The target is a GAF domain-containing protein from Bacteroidales, of which the sequence below may represent a single domain.

Target sequence: MESKSQKYNCMLKQAVALMEGENNLVSVLSNISALLHDSFPENFWWAGFYFVKNDELILGPFQGPVACTHIKIGRGVCGTAWKEKRTILVADVEQFPGHIACSTLSRSEIVVPVYVADKVWGVIDIDSTQRSAFDGKDQAGLESLAVVLSEKIKSIPNF

Starting minibinder sequence: SLKELGKELYERVMAAGTRAEKKQAIKDFVKKYNLNYVEFQAVVAVSGGLPNKEADELEDEVLEEMEQ

Backbone model:
């Protein structure tokens, strides 16, 4: 029986393989979004990226239903993760002050910032239709992905 | 660099003989660089080379021990 931590280890190796030799950032993030969604199909109902551009978060590649295209700093879970420069793990989005309801089906969320040159480049955003879908192992695995992705982004021109 | 760390981890494990020596090489590497869980998990992800089931198992064991 594969543990959640072992699933993340496997997924991270798959992510590195998908990134290898690919210099188109949209393609990289599109494949990683699909990998995230497919690796945890029960709880990764929406999986994708937002990136910082012109003082807001802009919707990047994702898997799942349609989403907000622009998020201001400090707004919602994503904007809070960006402003506070840390992972925000939300067990119940209805209890999160200032939650932006881009989808009424989202019940829990984890947002992990991706750093490039000590600045937030963007965020990994995962939503579930289940409350309390994410825990410290999800945080650790997604933060590890953010480290790997940061190294890859440094090698690709900004998009 | 993460890639350089991954290469060093791979080389240390491949240079060791027994399973016990490989596991100790991994632990020594983690200590040398003072890696936390997230940092080590990321290094493991990029440490590729030829697939090696024993090395993967040992890396998972060290990660599990760091969770405690």
């Amino acid at each position: 029986m594969e543990s959640k931590s072992q699933k993340y280890n496997c997924m991270l190796k798959q992510a590195v393989a998908l990134m290898e030799g690919e210099n188109n950032l949209v393609s990289v993030l599109s494949n990683i979004s699909a990998l995230l969604h497919d690796s945890f199909p029960e709880n990764f109902w929406w999986a994708g990226f937002y990136f910082v551009k012109n003082d807001e978060l802009i919707l990047g590649p994702f898997q799942g239903p349609v989403a907000c295209t622009h998020i201001k700093i400090g707004r919602g879970v994503c904007g809070t993760a960006w402003k506070e420069k840390r992972t925000i793990l939300v067990a119940d989005v209805e209890q999160f002050p200032g939650h932006i309801a881009c989808s009424t089906l989202s019940r829990s969320e984890i947002v992990v910032p991706v750093y490039v040159a000590d600045k937030v480049w963007g965020v990994i955003d995962i939503d579930s239709t289940q409350r309390s879908a994410f825990d410290g192992k999800d945080q650790a695995g997604l933060e590890s992905l953010a480290v790997v992705l940061s190294e890859k982004i440094k090698s690709i021109p900004n998009f | 660099s993460l890639k350089e760390l991954g290469k060093e981890l791979y080389e240390r494990v491949m240079a060791a003989g027994t399973r016990a020596e490989k596991k100790q090489a991994i632990k020594d590497f983690v200590k040398k660089y003072n890696l936390n869980y997230v940092e080590f998990q990321a290094v493991v992800a990029v440490s590729g080379g030829l697939p090696n089931k024993e090395a993967d198992e040992l890396e998972d064991e060290v990660l599990e021990e760091m969770e405690q």

All structures and effects on binding described here are predicted by computation, and none has been measured.

The first mutant carries L2N. In the starting design, which serves as the template, Leu2 lies in helix 1 of the binder and packs against Val147, Val148 and Glu151 of the target. The substitution is expected to hurt binding. Asn2 touches Glu151 and forms a hydrogen bond with it, but no longer reaches either valine. The new polar interaction probably fails to compensate for the loss of nonpolar packing, and the template keeps its leucine.

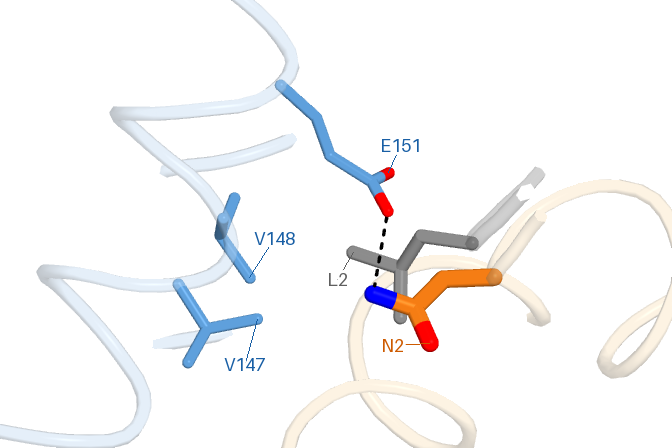
L2N near target Val147, Val148 and Glu151, with the old side chain in gray, the new one in orange and target residues in blue. Throughout, dashed lines are the polar contacts of just the one model drawn; some don't hold up in repeat predictions, and the text doesn't count them.

V38A shortens a side chain in binder helix 3. Val38 rests on target Ala140, Glu143 and Ser144, and makes a backbone hydrogen bond with Ser144. Predicted affinity falls sharply. Ala38 keeps the hydrogen bond and the packing on Glu143 and Ser144 but loses Ala140, while binder Val46 gains contact with target Val16. The two methyl groups that distinguish valine from alanine appear to be needed for a close fit to this target helix.

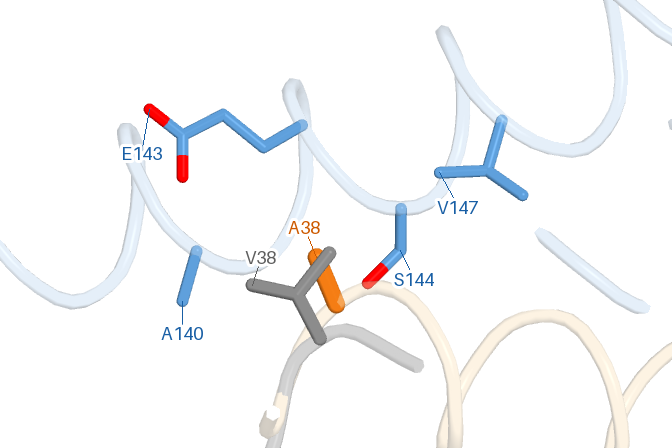
V38A with target Ala140, Glu143, Ser144 and Val147.

The next substitution, K3S, replaces a helix 1 lysine that has no persistent contact with the target in this template. It is predicted to be neutral. Ser3 does not engage the target either, so there is no evident interaction to gain or lose, and Lys3 is retained.

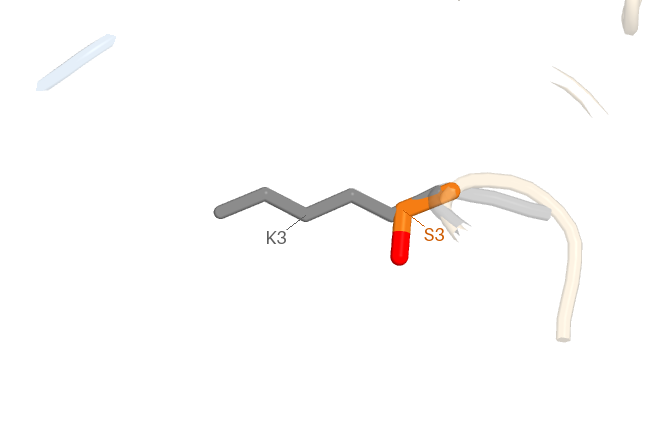
K3S, with no target residue near enough to be shown.

L50Y alters the binder loop that follows helix 3, where Leu50 makes no stable contact with the target. The calculation favors this mutant, and it becomes the template. Tyr50 also lacks a stable target contact, although binder Val46 now packs against target Val16. The aromatic ring might help to position the end of helix 3, but the contacts do not establish why the prediction improves.

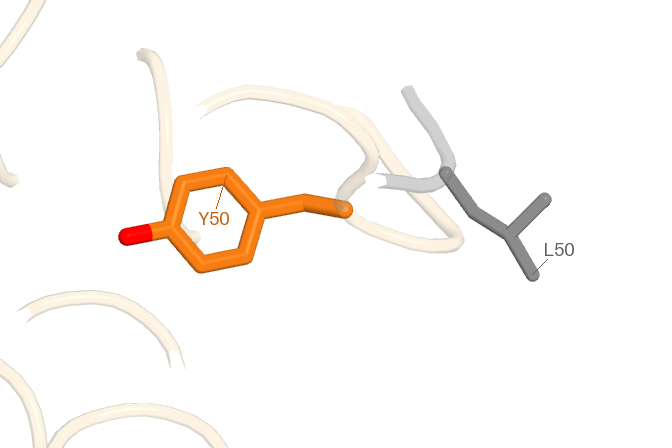
L50Y, with no target residue within drawing range.

On the L50Y template, A42Y replaces a helix 3 alanine that packs against target Val147. The substitution is predicted to be strongly deleterious. No reliable binding pose is obtained, so no contacts can be assigned to Tyr42. An alanine that already touches its partner implies a narrow gap, and a tyrosine ring would probably hold the two helices apart.

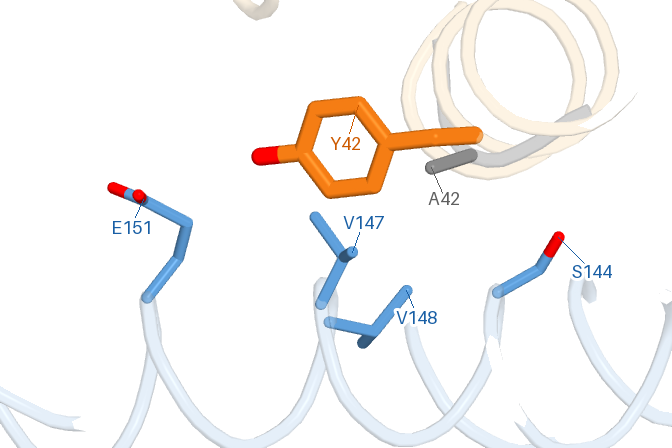
A42Y with target Ser144, Val147, Val148 and Glu151.

One helical turn further along the binder, Ala45 sits against target Leu12, and the next mutant carries A45K. It is expected to hurt binding severely. The complex can no longer be modelled with confidence. Lysine is much longer than alanine, which is likely to be a problem in a closely packed site, and burying its charge beside a leucine would add a further cost.

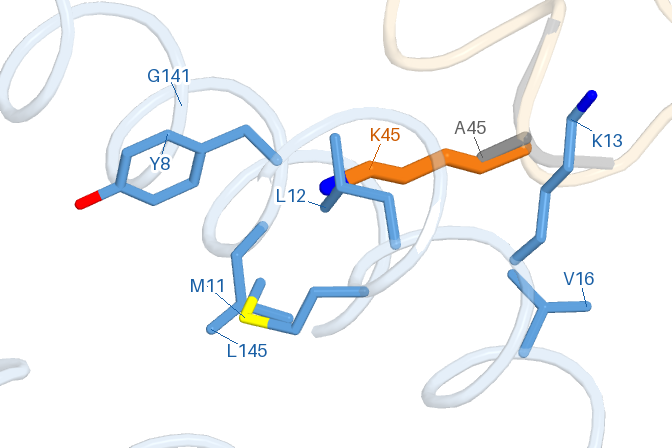
A45K superimposed on the template's pose, with target Tyr8, Met11, Leu12, Lys13, Val16, Gly141 and Leu145.

Y37W exchanges one aromatic residue for another in binder helix 3, where Tyr37 packs against target Ala140. The mutant is disfavored by the calculation. Trp37 still covers Ala140, but binder Gln41 now only packs against target Asn9 and no longer forms a hydrogen bond with it. The larger indole may disturb the local geometry enough to break that bond, which suggests that covering Ala140 is not the only requirement here.

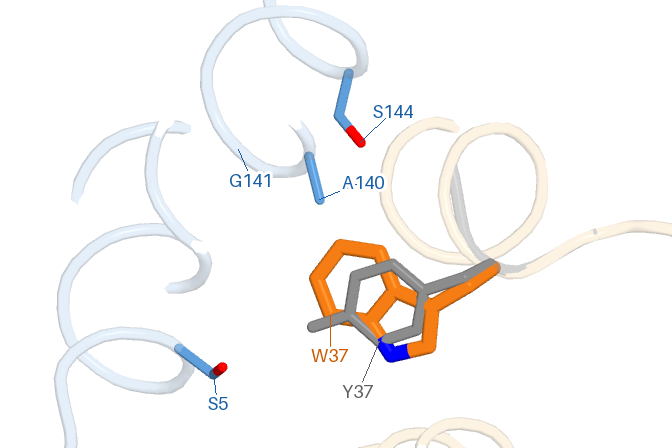
Y37W with target Ser5, Ala140, Gly141 and Ser144.

L2H returns to helix 1, where Leu2 of the current template contacts target Val148 and Glu151. Predicted affinity falls. His2 packs against Val147 and Glu151 and forms both side-chain and backbone hydrogen bonds with Glu151, and binder Lys3 gains a salt bridge to target Glu20. Contact with Val148 is lost, however, as it is with asparagine. Both results suggest that this valine-rich patch is better matched by an aliphatic side chain than by a polar one that bonds to the neighboring glutamate.

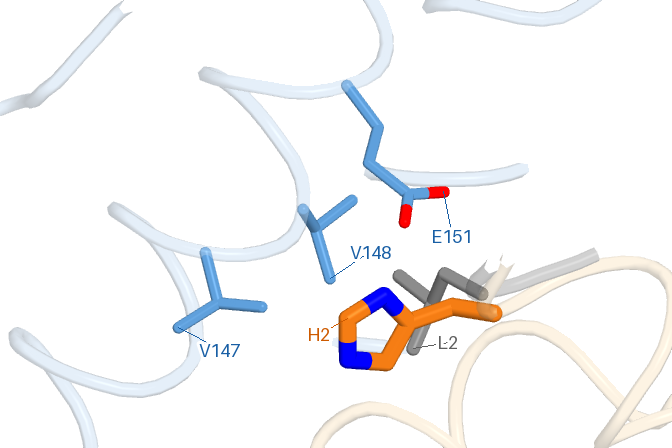
L2H with target Val147, Val148 and Glu151.

In V38W, tryptophan takes the place of the binder valine that lies against target Ala140, Glu143 and Ser144. The substitution is predicted to be very harmful. The mutant has no dependable bound pose, probably because the indole cannot fit where the two proteins come close enough for a backbone hydrogen bond. Together with V38A, this points to a site with a narrow size tolerance, underfilled by alanine and overfilled by tryptophan.

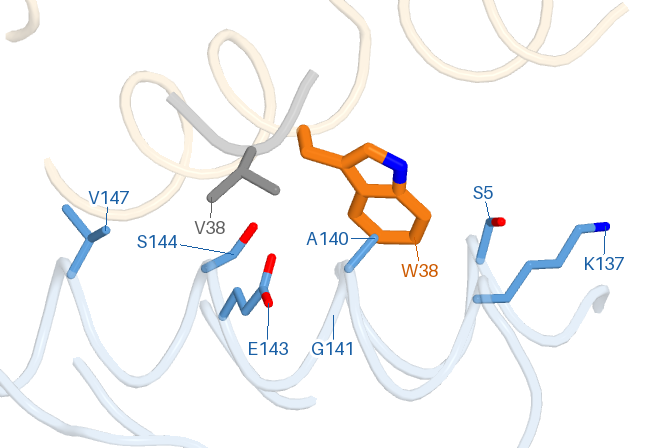
V38W with target Ser5, Lys137, Ala140, Gly141, Glu143, Ser144 and Val147.

A45Y introduces an aromatic ring at the binder position where alanine meets target Leu12. The calculation strongly disfavors it. As with lysine, no convincing pose is found. Tyrosine is uncharged and can pack well against leucine when space allows, so lack of room is the simplest explanation for both results at position 45.

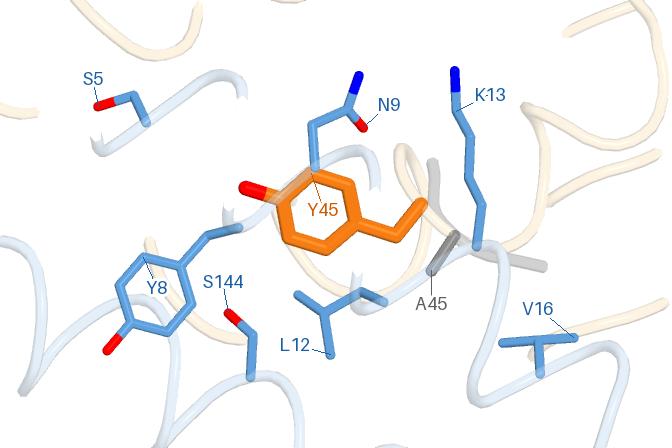
A45Y with target Ser5, Tyr8, Asn9, Leu12, Lys13, Val16 and Ser144.

G49L adds a side chain at the end of binder helix 3, where Gly49 has no lasting contact with the target. The substitution is predicted to be beneficial, and L50Y/G49L becomes the template. Leu49 packs against target Val16 and Glu20. Binder Val46 gives up its packing on Val16, and binder Lys3 forms a salt bridge with Glu20. The leucine seems to occupy free space at the edge of the interface, extending the nonpolar face of helix 3. Leucine also has a higher helix propensity than glycine, which may contribute.

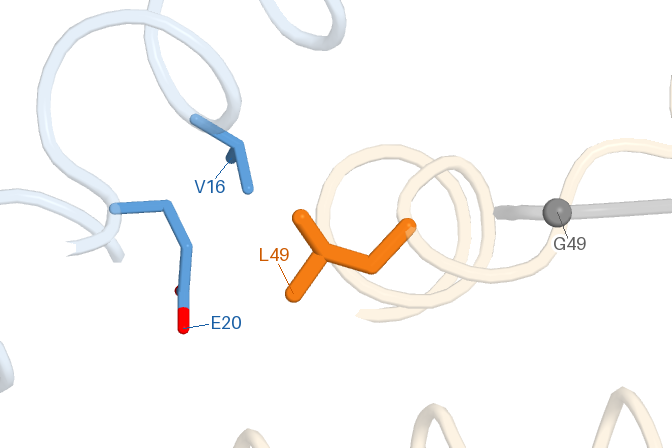
G49L with target Val16 and Glu20, the earlier binder superimposed on the new pose.

A42E places a carboxylate at the binder position where alanine packs against target Val147. Predicted affinity drops steeply. The calculation again fails to place the binder with any confidence. Glutamate and tyrosine differ greatly in chemistry but are both larger than alanine, so crowding is the likely common cause. Glutamate would also have to shed water next to a nonpolar side chain that cannot pair with its charge.

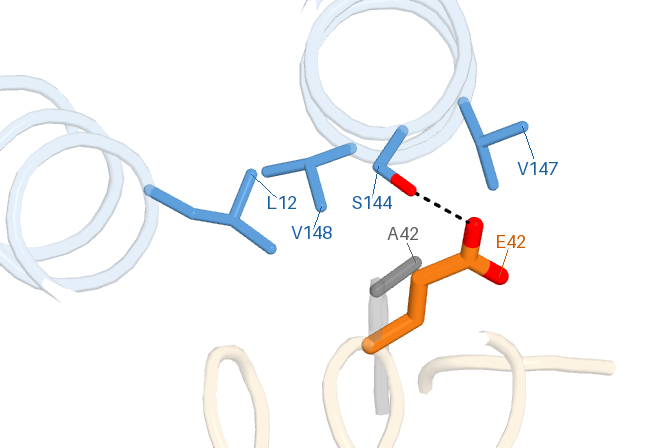
A42E with target Leu12, Ser144, Val147 and Val148.

The next mutant carries V46H, also in helix 3. In the template, Val46 only grazes target Val16. The substitution is predicted to be harmless but brings no clear benefit. His46 packs against target Val16 and Val148, and binder Glu59 gains a salt bridge to target Lys13. At the same time, binder Leu2 loses target Val148 and binder Leu49 loses target Glu20. The gains and losses appear to cancel, and Val46 stays in the template.

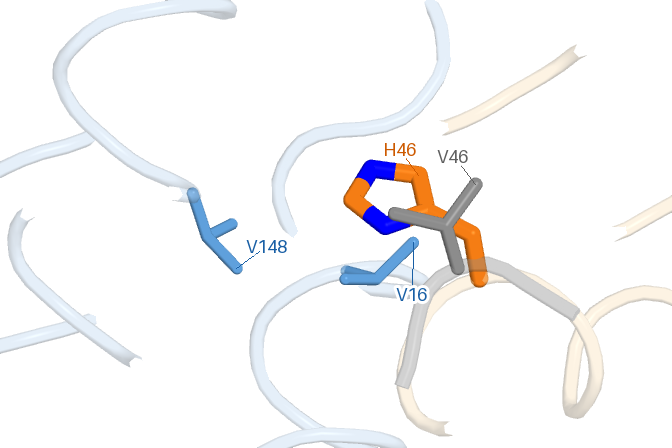
V46H with target Val16 and Val148.

A20S lies in binder helix 2, at an alanine with no sustained target contact. Predicted affinity is essentially unchanged. Ser20 likewise stays clear of the target, as is reasonable for a small substitution outside the binding face, and it is not carried forward.

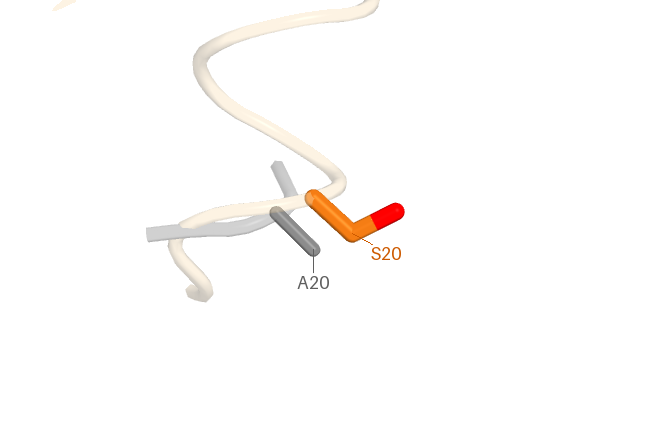
A20S, with no target residue close enough to appear.

E67K reverses a charge near the end of binder helix 4. Glu67 forms a hydrogen bond with target Ser5 and a salt bridge with target Lys137. The reversal is expected to hurt binding. Lys67 still bonds to Ser5, but its positive charge now lies close to that of Lys137, and the hydrogen bond between binder Glu64 and target Gln6 disappears. Replacing an attractive charge pair with a repulsive one is the most likely cause.

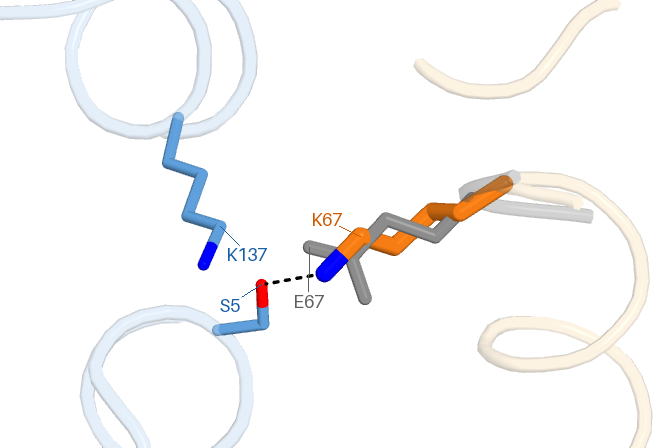
E67K with target Ser5 and Lys137.

L63K puts a lysine one turn earlier in helix 4, where Leu63 makes only marginal contact with target Asn9. This substitution is predicted to be deleterious. Lys63 forms hydrogen bonds with target Ser5 and Asn9, and the rest of the interface shifts. Binder Ala42 gains packing on target Ser144, while binder Tyr50 and Glu59 engage target Lys13 through packing and a salt bridge, respectively. Against this, binder Gln41 loses its hydrogen bond to target Asn9, binder Leu49 leaves target Val16, and the salt bridge from binder Lys3 to target Glu20 breaks. The lysine may compete with Gln41 for Asn9, so that its new bonds come at the expense of existing ones.

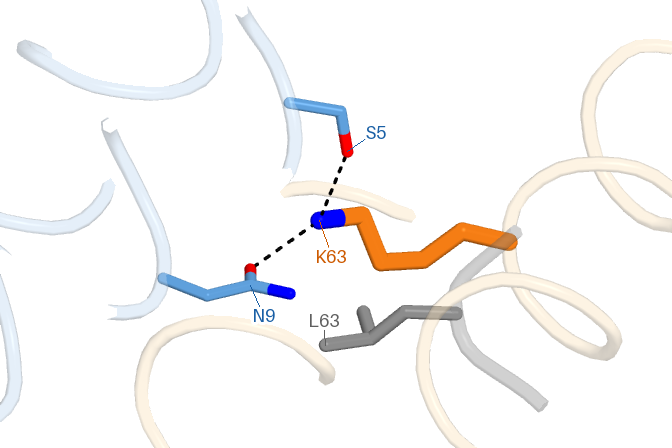
L63K with target Ser5 and Asn9.

Y37S removes the binder ring that packs against target Ala140. The mutant is heavily disfavored by the calculation. Ser37 has no stable contact with the target, and binder Gln41 loses both its hydrogen bond to target Asn9 and its packing on target Leu12. The salt bridge from binder Lys3 to target Glu20 is also lost. New contacts from binder Tyr50 and Glu59 to target Lys13, and from binder Asp60 to target Gln6, do not compensate. Because both serine and tryptophan disrupt the Gln41 bond to Asn9, Tyr37 may help to position that glutamine in addition to covering Ala140.

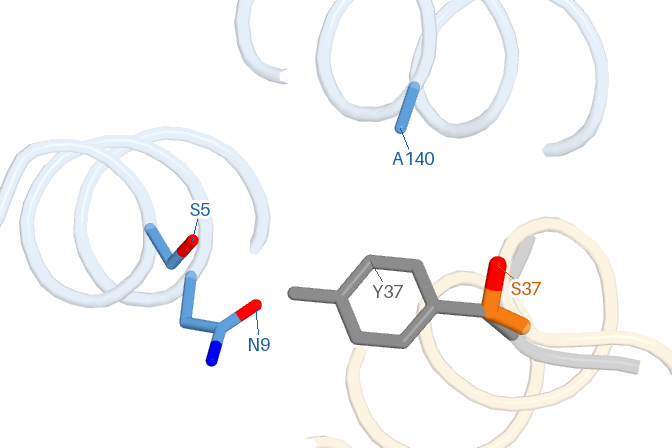
Y37S with target Ser5, Asn9 and Ala140.

The best design overall is L50Y/G49L. The calculation favors it by a large margin over the starting design, and its interface is modelled with confidence.

Final minibinder sequence: SLKELGKELYERVMAAGTRAEKKQAIKDFVKKYNLNYVEFQAVVAVSGLYPNKEADELEDEVLEEMEQ

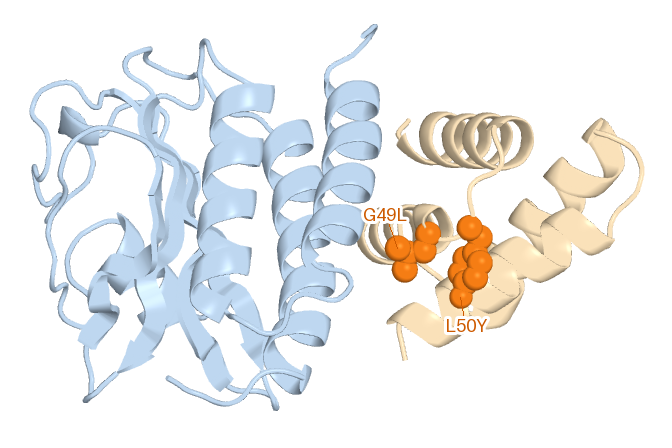
The final complex, with the target in pale blue, the binder in pale orange and the side chains that differ from the starting design as orange spheres.

For this target, the predictions favor a binder whose helix 3 fits closely against the helical surface formed by target Leu12, Ala140, Glu143, Ser144 and Val147. Binder positions 42 and 45 are best left as alanine, since the aromatic and charged replacements tested at each leave no reliable pose. Position 38 favors valine over both a smaller and a much larger side chain, and position 37 favors tyrosine over tryptophan and especially over serine. Binder Gln41, although not itself varied, links the two target helices through hydrogen bonds to Asn9 and Ser144, and the mutants that lose its Asn9 bond are all disfavored.

At the edges of the interface, the calculation prefers leucine at binder position 2, over target Val147 and Val148, and at position 49, against target Val16 and Glu20. Tyrosine is favored at position 50, for reasons the contacts leave unclear. Helix 4 presents acidic side chains to the target, pairing Asp56 with Lys13, Asp60 with Asn9, Glu64 with Gln6, and Glu67 with Ser5 and Lys137, and lysine is disfavored at both 63 and 67. The predictions thus argue against adding bulk where the helices already meet, placing positive charge beside target Lys137, and trading established packing for extra hydrogen bonds.